# A minibinder against the BlaI repressor

The binder covered a largely helical surface of the beta-lactamase repressor BlaI from Christensenella, where leucine, isoleucine and methionine side chains lay among charged ones. It had 66 residues and met this surface mainly through two helices. All structures and outcomes here came from computational prediction rather than measurement, and real binding may differ.

Target sequence: MKMTLTGPEWSVMSALWGHEPQTLSEVIRTMGDSVDWSYTTYATYLSKLSKKGFVGFDLKGRDKFYYPLVEMDECIQAESKSLMEKLSGAGAKQLLVCMIREGNLSKEDQKELRALIDELSEGSE

Starting binder: MSKKKISKEMVEEFLIAMKALLINYKNLKEKRKRLKKKGKPLSPKEIEILRKQKEIIAEFLEVLSQ

Backbone model:
């Protein structure tokens, strides 16, 4: 089973971790303005994640109550491993330059990542 | 959109993966600290992961500085 998530899938899982179980309406409320989706789009992603084995649900009447089937740490480790594999070969620096410059990684996102790295260096205490 | 141009989705996935790598790095450093208090090392596999993550972070910072 592929353990990495797309951006939209990650957003849905993030809404579930620590807030389960949730109905579809509750997931929509939890995600708020983080995405600009129709009602049907939310339902589609929950269905896809269920089929992939990331999300389970219980039926109570006509409502599905969703919950994660995988831990957030498992998904974090999988994302980290996938990135390390992509950057382990020749051209790793070129890939980073491509994503930052050609990919138009925003200055705000760059600043956020740099700040996070600085915190982690101090966290080595 | 598809020619040499990097998609917004690819950039978003990269950002997620980079944040995950940083969180995993933090978690491994914290685990190493806890184990050191017990006189125990990280596993050889975990040491290698930490080393690779450190190299990637250093390269990322170098690119940002350019």
């Amino acid at each position: 089973m592929k353990m990495t998530l797309t951006g939209p899938e990650w957003s849905v899982m993030s809404a579930l971790w620590g807030h389960e179980p949730q109905t579809l309406s509750e997931v929509i409320r939890t995600m708020g303005d983080s995405v600009d989706w129709s009602y049907t789009t939310y339902a589609t992603y929950l269905s896809k994640l269920s089929k992939k084995g990331f999300v389970g649900f219980d039926l109570k009447g006509r409502d599905k109550f969703y919950y994660p089937l995988v831990e957030m740490d498992e998904c974090i480790q999988a994302e980290s491993k996938s990135l390390m594999e992509k950057l382990s070969g020749a051209g790793a620096k070129q890939l980073l330059v491509c994503m930052i410059r050609e990919g138009n990684l925003s200055k705000e996102d760059q600043k956020e990542l740099r700040a996070l790295i600085d915190e982690l260096s101090e966290g080595s205490e | 959109m598809s020619k040499k141009k990097i998609s917004k989705e690819m950039v978003e996935e990269f950002l997620i993966a980079m944040k995950a790598l940083l969180i995993n790095y933090k978690n491994l450093k914290e685990k190493r600290k806890r184990l050191k208090k017990k006189g125990k090392p990280l596993s050889p596999k975990e040491i290698e992961i930490l080393r690779k993550q450190k190299e990637i972070i250093a390269e990322f910072l170098e690119v940002l500085s350019q």

Each mutant was made from the working design, the best binder up to that point, and compared with it. Edits were always in the binder.

## 1. Leu61 to Lys

Leu61, in the second helix, rested against target Ile117. With lysine there, predicted binding went up, and this mutant became the working design. Lys61 kept the contact and added a hydrogen bond to target Ser121. A long chain with a polar tip probably suited this boundary between nonpolar and polar surface.

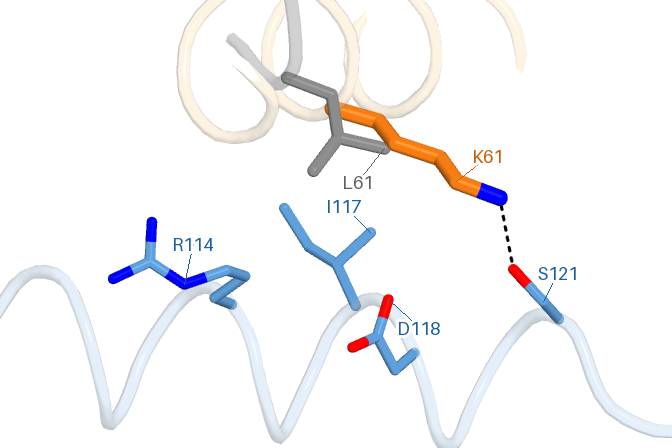
Leu61 to Lys beside target Ile117 and Ser121, with the old side chain gray, the new one orange and target residues blue. Only one of the repeated predictions is pictured each time, with dashes for its possible hydrogen bonds; only those that persist from model to model count as bonds in the text.

## 2. Lys52 to Phe, Glu59 to Ser, Glu62 to Tyr, Val63 to Asp

In the second helix, Lys52 touched target Met84, Glu59 and Glu62 bonded to target Lys93, and Val63 lay against target Lys93, Leu96 and Val97. The predicted effect was strongly unfavorable. No reliable complex emerged, so explanations were tentative: the edits may have removed polar anchors while forcing a charge onto a hydrophobic patch.

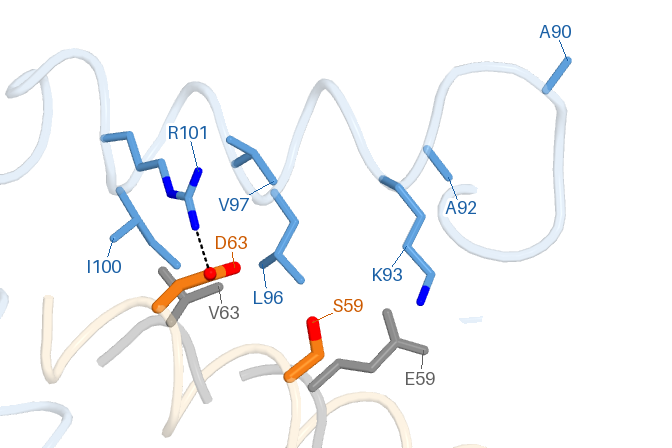
Val63 to Asp and Glu59 to Ser near target Lys93, Leu96 and Val97.

## 3. Glu12 to Gln, Lys19 to Arg, Ile57 to Glu, Glu59 to Ile

Glu12 touched target Gly7, Lys19 formed a salt bridge with target Glu112, Ile57 met target Ile117, and Glu59 bonded to the backbone of target Lys93. This mutant fell far short of the working design in predicted binding. It could not be placed with confidence. Putting a charge at hydrophobic position 57 was one possible cause.

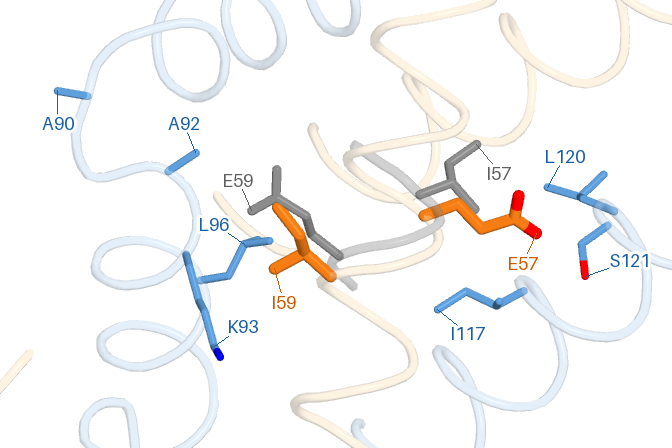
Glu59 to Ile and Ile57 to Glu near target Lys93 and Ile117.

## 4. Phe14 to Ala, Ala17 to Gly, Leu22 to Ile, Ser65 to Tyr

In the first helix, Phe14 lay against target Leu83, Leu95, Leu96 and Met99, Ala17 against target Leu83, and Leu22 against target Leu116, Ile117 and Leu120. Ser65, in the terminal loop, had no lasting contact. Together the edits were predicted to improve binding, and all were carried forward.

Ala14 retained only target Met99, but binder Met18 now reached target Leu83, Leu95 and Met99, perhaps using the vacated space. Gly17 only grazed the surface, and Ile22 kept the leucine's partners. Tyr65 lay against target Arg114 and Ile117 and hydrogen-bonded to the Arg114 backbone and to Asp118. This comparison could not apportion the gain.

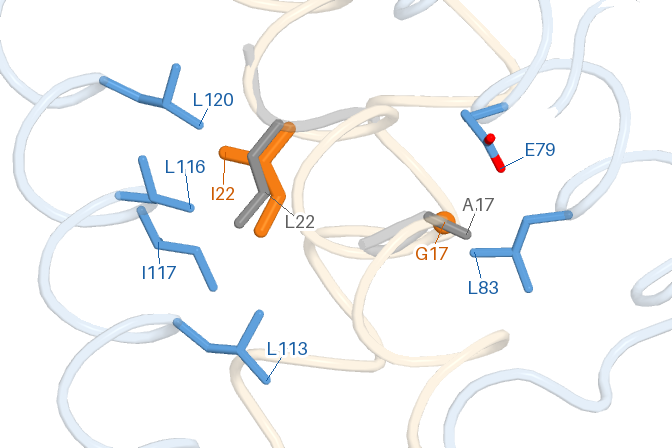
Leu22 to Ile and Ala17 to Gly near target Leu83, Leu116, Ile117 and Leu120.

## 5. Ile6 to Leu, Lys19 to Glu, Asn27 to Leu, Lys33 to Leu

Ile6 touched target Cys98 and Asn104, Lys19 paired with target Glu112, Asn27 hydrogen-bonded to target Asp73, and Lys33 brushed target Glu122 and Ser124. Predicted binding went down. Leu6 gained target Met99 but lost a backbone bond to Asn104, and Leu27 and Leu33 had little or no contact. Glu19 faced the like charge of target Glu112, a plausible contributor.

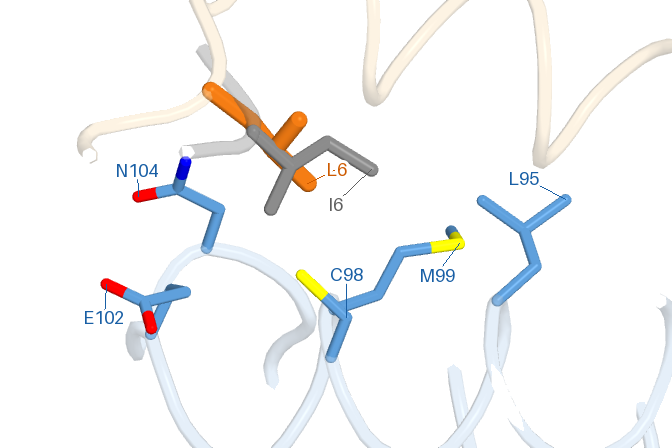
Ile6 to Leu near target Cys98, Met99 and Asn104.

## 6. Ile22 to Leu

Ile22 touched target Leu116, Ile117 and Leu120. Restoring leucine was computed to be unfavorable. Leu22 missed target Leu120, and binder Ile57 lost target Ile117. Isoleucine's branching apparently fitted better in this background, suggesting that it had contributed to the gain in mutant 4.

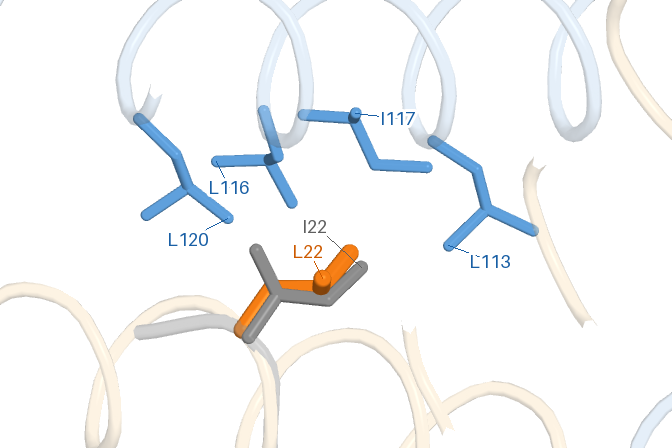
Ile22 to Leu near target Leu116, Ile117 and Leu120.

## 7. Glu59 to Leu

Glu59 hydrogen-bonded to the backbone of target Ala92 and Lys93. In predicted binding, the leucine mutant underperformed the working design. Leu59 leaned on target Lys93 and Leu96, but hydrophobic contact evidently did not replace a carboxylate accepting bonds from backbone amides.

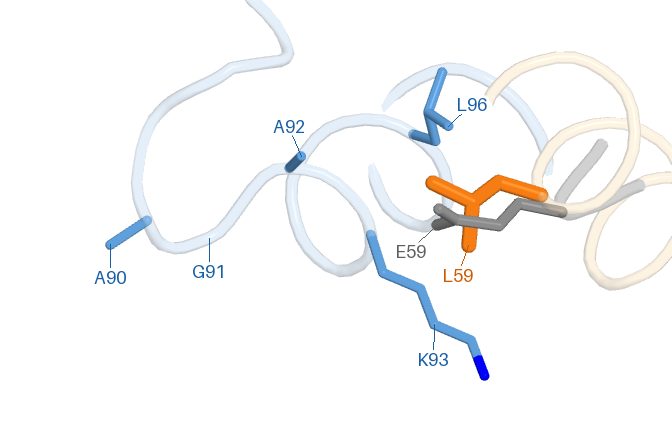
Glu59 to Leu near target Ala92, Lys93 and Leu96.

## 8. Ala14 to Arg, Ile23 to Glu, Glu59 to Ile, Tyr65 to Phe

Ala14 touched target Met99 and Ile23 touched target Ile76. Glu59 bonded to the backbone of target Ala92 and Lys93, and Tyr65 to target Arg114 and Asp118. The combination was expected to impair binding. Arg14 and Glu23 kept their partners but brought charges to nonpolar sites. Ile59 and Phe65 stayed in contact without the hydrogen bonds, and any of these changes could have contributed.

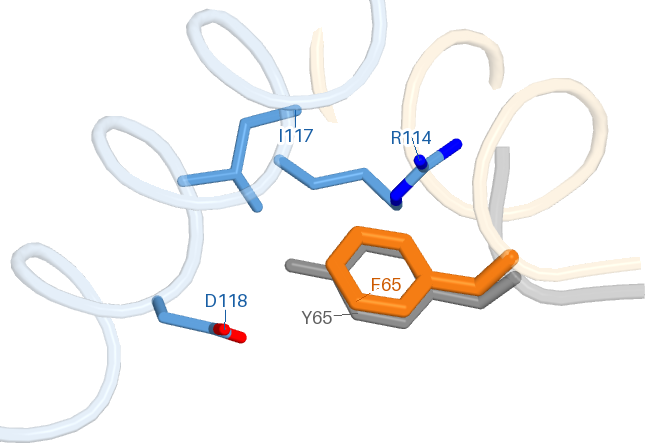
Tyr65 to Phe near target Arg114, Ile117 and Asp118.

## 9. Ile57 to Leu

Ile57 sat against target Ile117 and Leu120. With leucine, modelled binding dropped. Leu57 only skimmed those residues. Since the two side chains are isomers, shape probably mattered here beyond hydrophobicity.

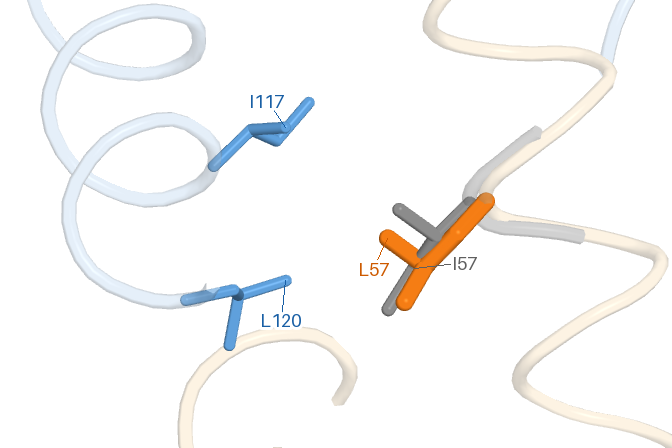
Ile57 to Leu near target Ile117 and Leu120.

## 10. Lys26 to Leu

Lys26, in the first helix, lay on target Leu120 and formed a salt bridge with target Glu119. The predicted effect of leucine was unfavorable. Leu26 kept the nonpolar contact, so the missing charge pair was the likely cost.

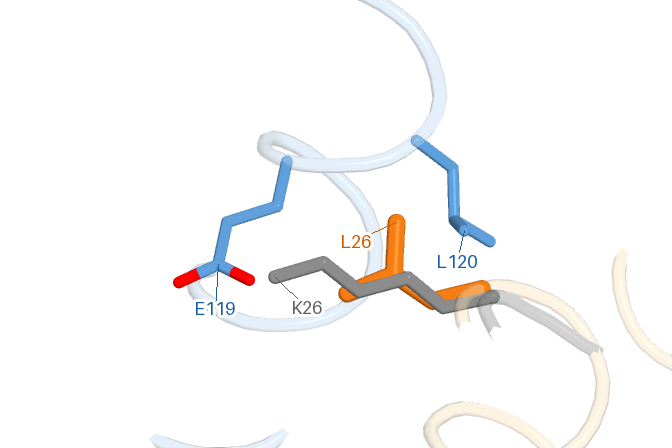
Lys26 to Leu near target Glu119 and Leu120.

## 11. Ile23 to Phe, Glu59 to Tyr, Glu62 to Gln, Tyr65 to Trp

Ile23 touched target Ile76, Glu59 bonded to the backbone of target Ala92 and Lys93, and Glu62 paired with that lysine's charge. Tyr65 bonded to target Arg114 and Asp118. The mutant's computed binding lagged far behind the working design. Phe23 lost its contact, Tyr59 and Gln62 hardly reached the target, and Trp65 packed without hydrogen bonds. Losing several polar anchors at once probably added up.

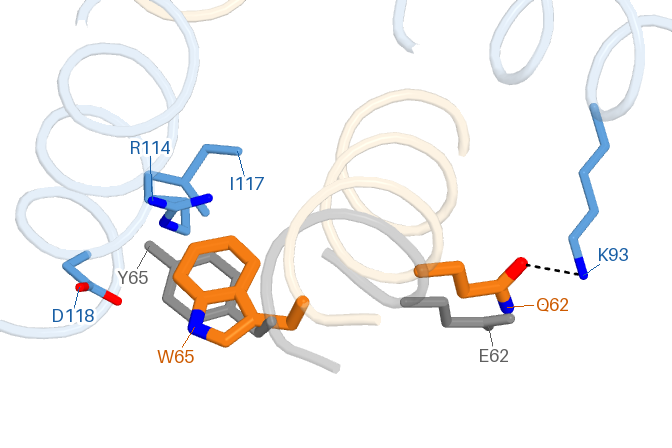
Tyr65 to Trp and Glu62 to Gln near target Lys93, Arg114 and Asp118.

## 12. Ile6 to Ser, Val11 to Ser, Ala20 to Lys, Ile57 to Phe

Ile6 met target Cys98, and Val11 met target Met99, Asn104 and Leu105. Ala20 touched target Ile76 and Glu79, and Ile57 touched target Ile117 and Leu120. These edits were predicted to impair binding severely. Lys20 gained a salt bridge to target Glu79 but lost Ile76. Ser6 disengaged, Ser11 lost target Leu105, and Phe57 lost target Ile117. The forfeited hydrophobic packing seemingly outweighed the new charge pair.

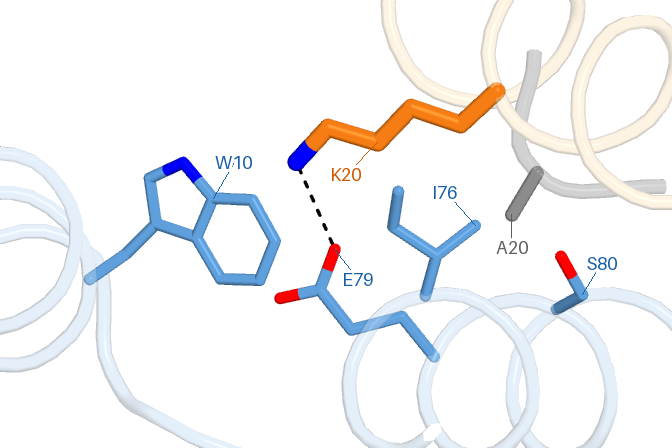
Ala20 to Lys near target Ile76 and Glu79.

## 13. Lys54 to Gly

Lys54, in the second helix, only brushed target Glu125. With glycine, predicted binding went down. Gly54 had no stable contact, and distant binder residues Asn24 and Asn27 lost target Gln77 and Asp73. Local contacts explained little, though glycine may have loosened the helix.

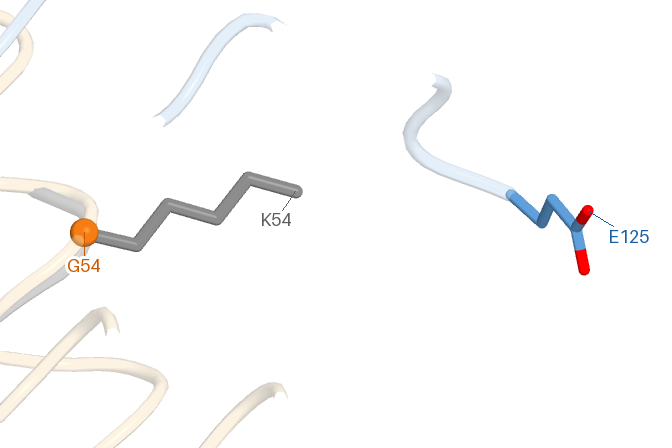
Lys54 to Gly near target Glu125.

## 14. Lys8 to Leu, Arg32 to Asn, Lys52 to Tyr, Lys61 to Leu

Lys8 grazed target Asn104, Arg32 had no steady partner, Lys52 touched target Met84, and Lys61 touched target Ile117. The modelled effect was strongly unfavorable. No trustworthy arrangement was found, leaving the cause open. The set reversed the first mutant's edit and, like mutant 2, put an aromatic ring at position 52.

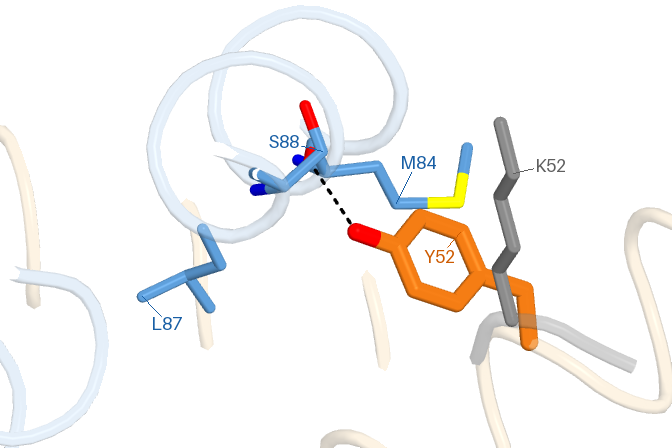
Lys52 to Tyr near target Met84, Leu87 and Ser88.

## 15. Lys52 to Met

Lys52 rested on target Met84. The methionine mutant roughly matched the working design in predicted binding, and lysine was retained. Met52 made only slight contact with that residue, suggesting that neither the charge nor close packing was essential here.

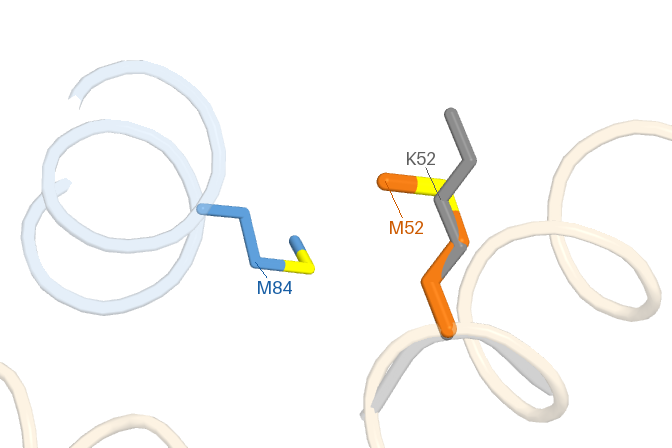
Lys52 to Met near target Met84.

## 16. Tyr25 to Trp

Tyr25, in the first helix, lay against target Leu120. Tryptophan was expected to impair binding greatly. Trp25 still touched that leucine, but binder Ile57 no longer did. The larger ring may have crowded the site, although the contacts did not fully explain so large a drop.

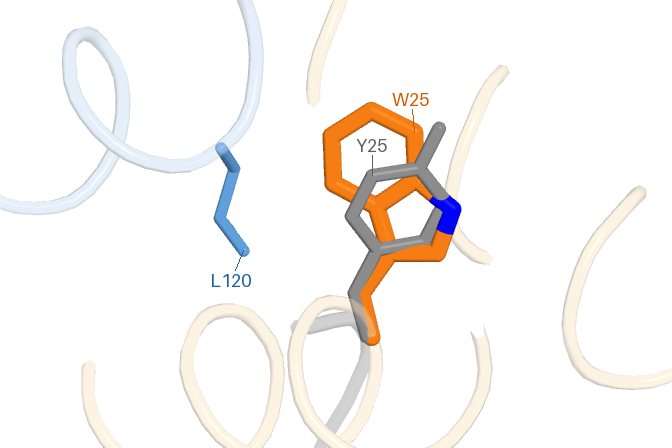
Tyr25 to Trp near target Leu120.

## 17. Ser7 to Glu, Met18 to Ile, Tyr25 to Gly, Gln53 to Tyr

Ser7 skimmed target Asn104, and Met18 nestled among target Leu83, Leu95, Leu96, Met99 and Leu113. Tyr25 touched target Leu120, while Gln53 bonded to target Ser80 and touched Met84. Predicted binding fell sharply. Tyr53 preserved both interactions, but Glu7 made none, Ile18 missed target Leu96, and Gly25 scarcely reached target Leu120. Thinner hydrophobic packing and a less stable helix were both plausible causes.

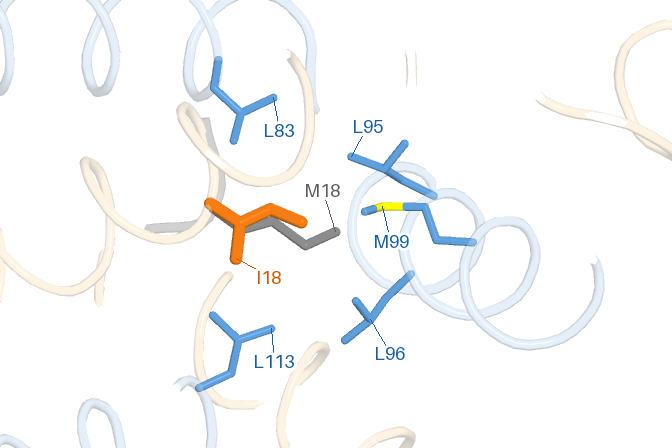
Met18 to Ile near target Leu83, Leu95, Leu96, Met99 and Leu113.

## The final design and what the target wanted

The best design was mutant 4, carrying Phe14 to Ala, Ala17 to Gly, Leu22 to Ile, Leu61 to Lys and Ser65 to Tyr. Its interface was modelled with confidence, and its predicted binding was far better than the start's.

Final binder: MSKKKISKEMVEEALIGMKALIINYKNLKEKRKRLKKKGKPLSPKEIEILRKQKEIIAEFKEVLYQ

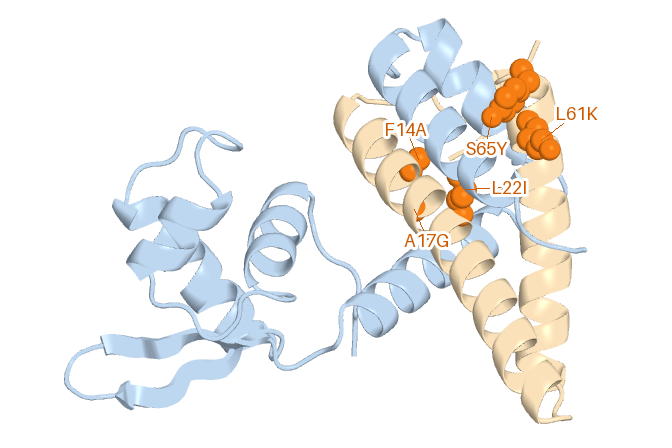
The whole final complex, with the target pale blue, the binder pale orange and side chains differing from the start as orange spheres.

The predictions favored a closely fitted hydrophobic center. Binder Ile22, Ile57 and Tyr25 covered the patch around target Ile117 and Leu120, and even similar replacements fared worse. Binder Met18 spanned the patch around target Leu83 and Met99, beside a small Ala14, while nonpolar Ile6, Val11 and Val63 extended the packing. Support for these latter positions came only from combined edits.

Around that center, the predictions favored polar groups matched to particular partners: Glu59 for the backbone of target Ala92 and Lys93, Lys26 for target Glu119, and Lys61 beside target Ile117. Combined edits also pointed to Lys19 for target Glu112, Glu62 for target Lys93, and Tyr65 for target Arg114 and Asp118. Position 52 tolerated methionine. The predictions argued against trading these polar anchors for hydrophobic side chains, enlarging Tyr25 or putting glycine at position 54, and more tentatively against placing charges on the nonpolar patches.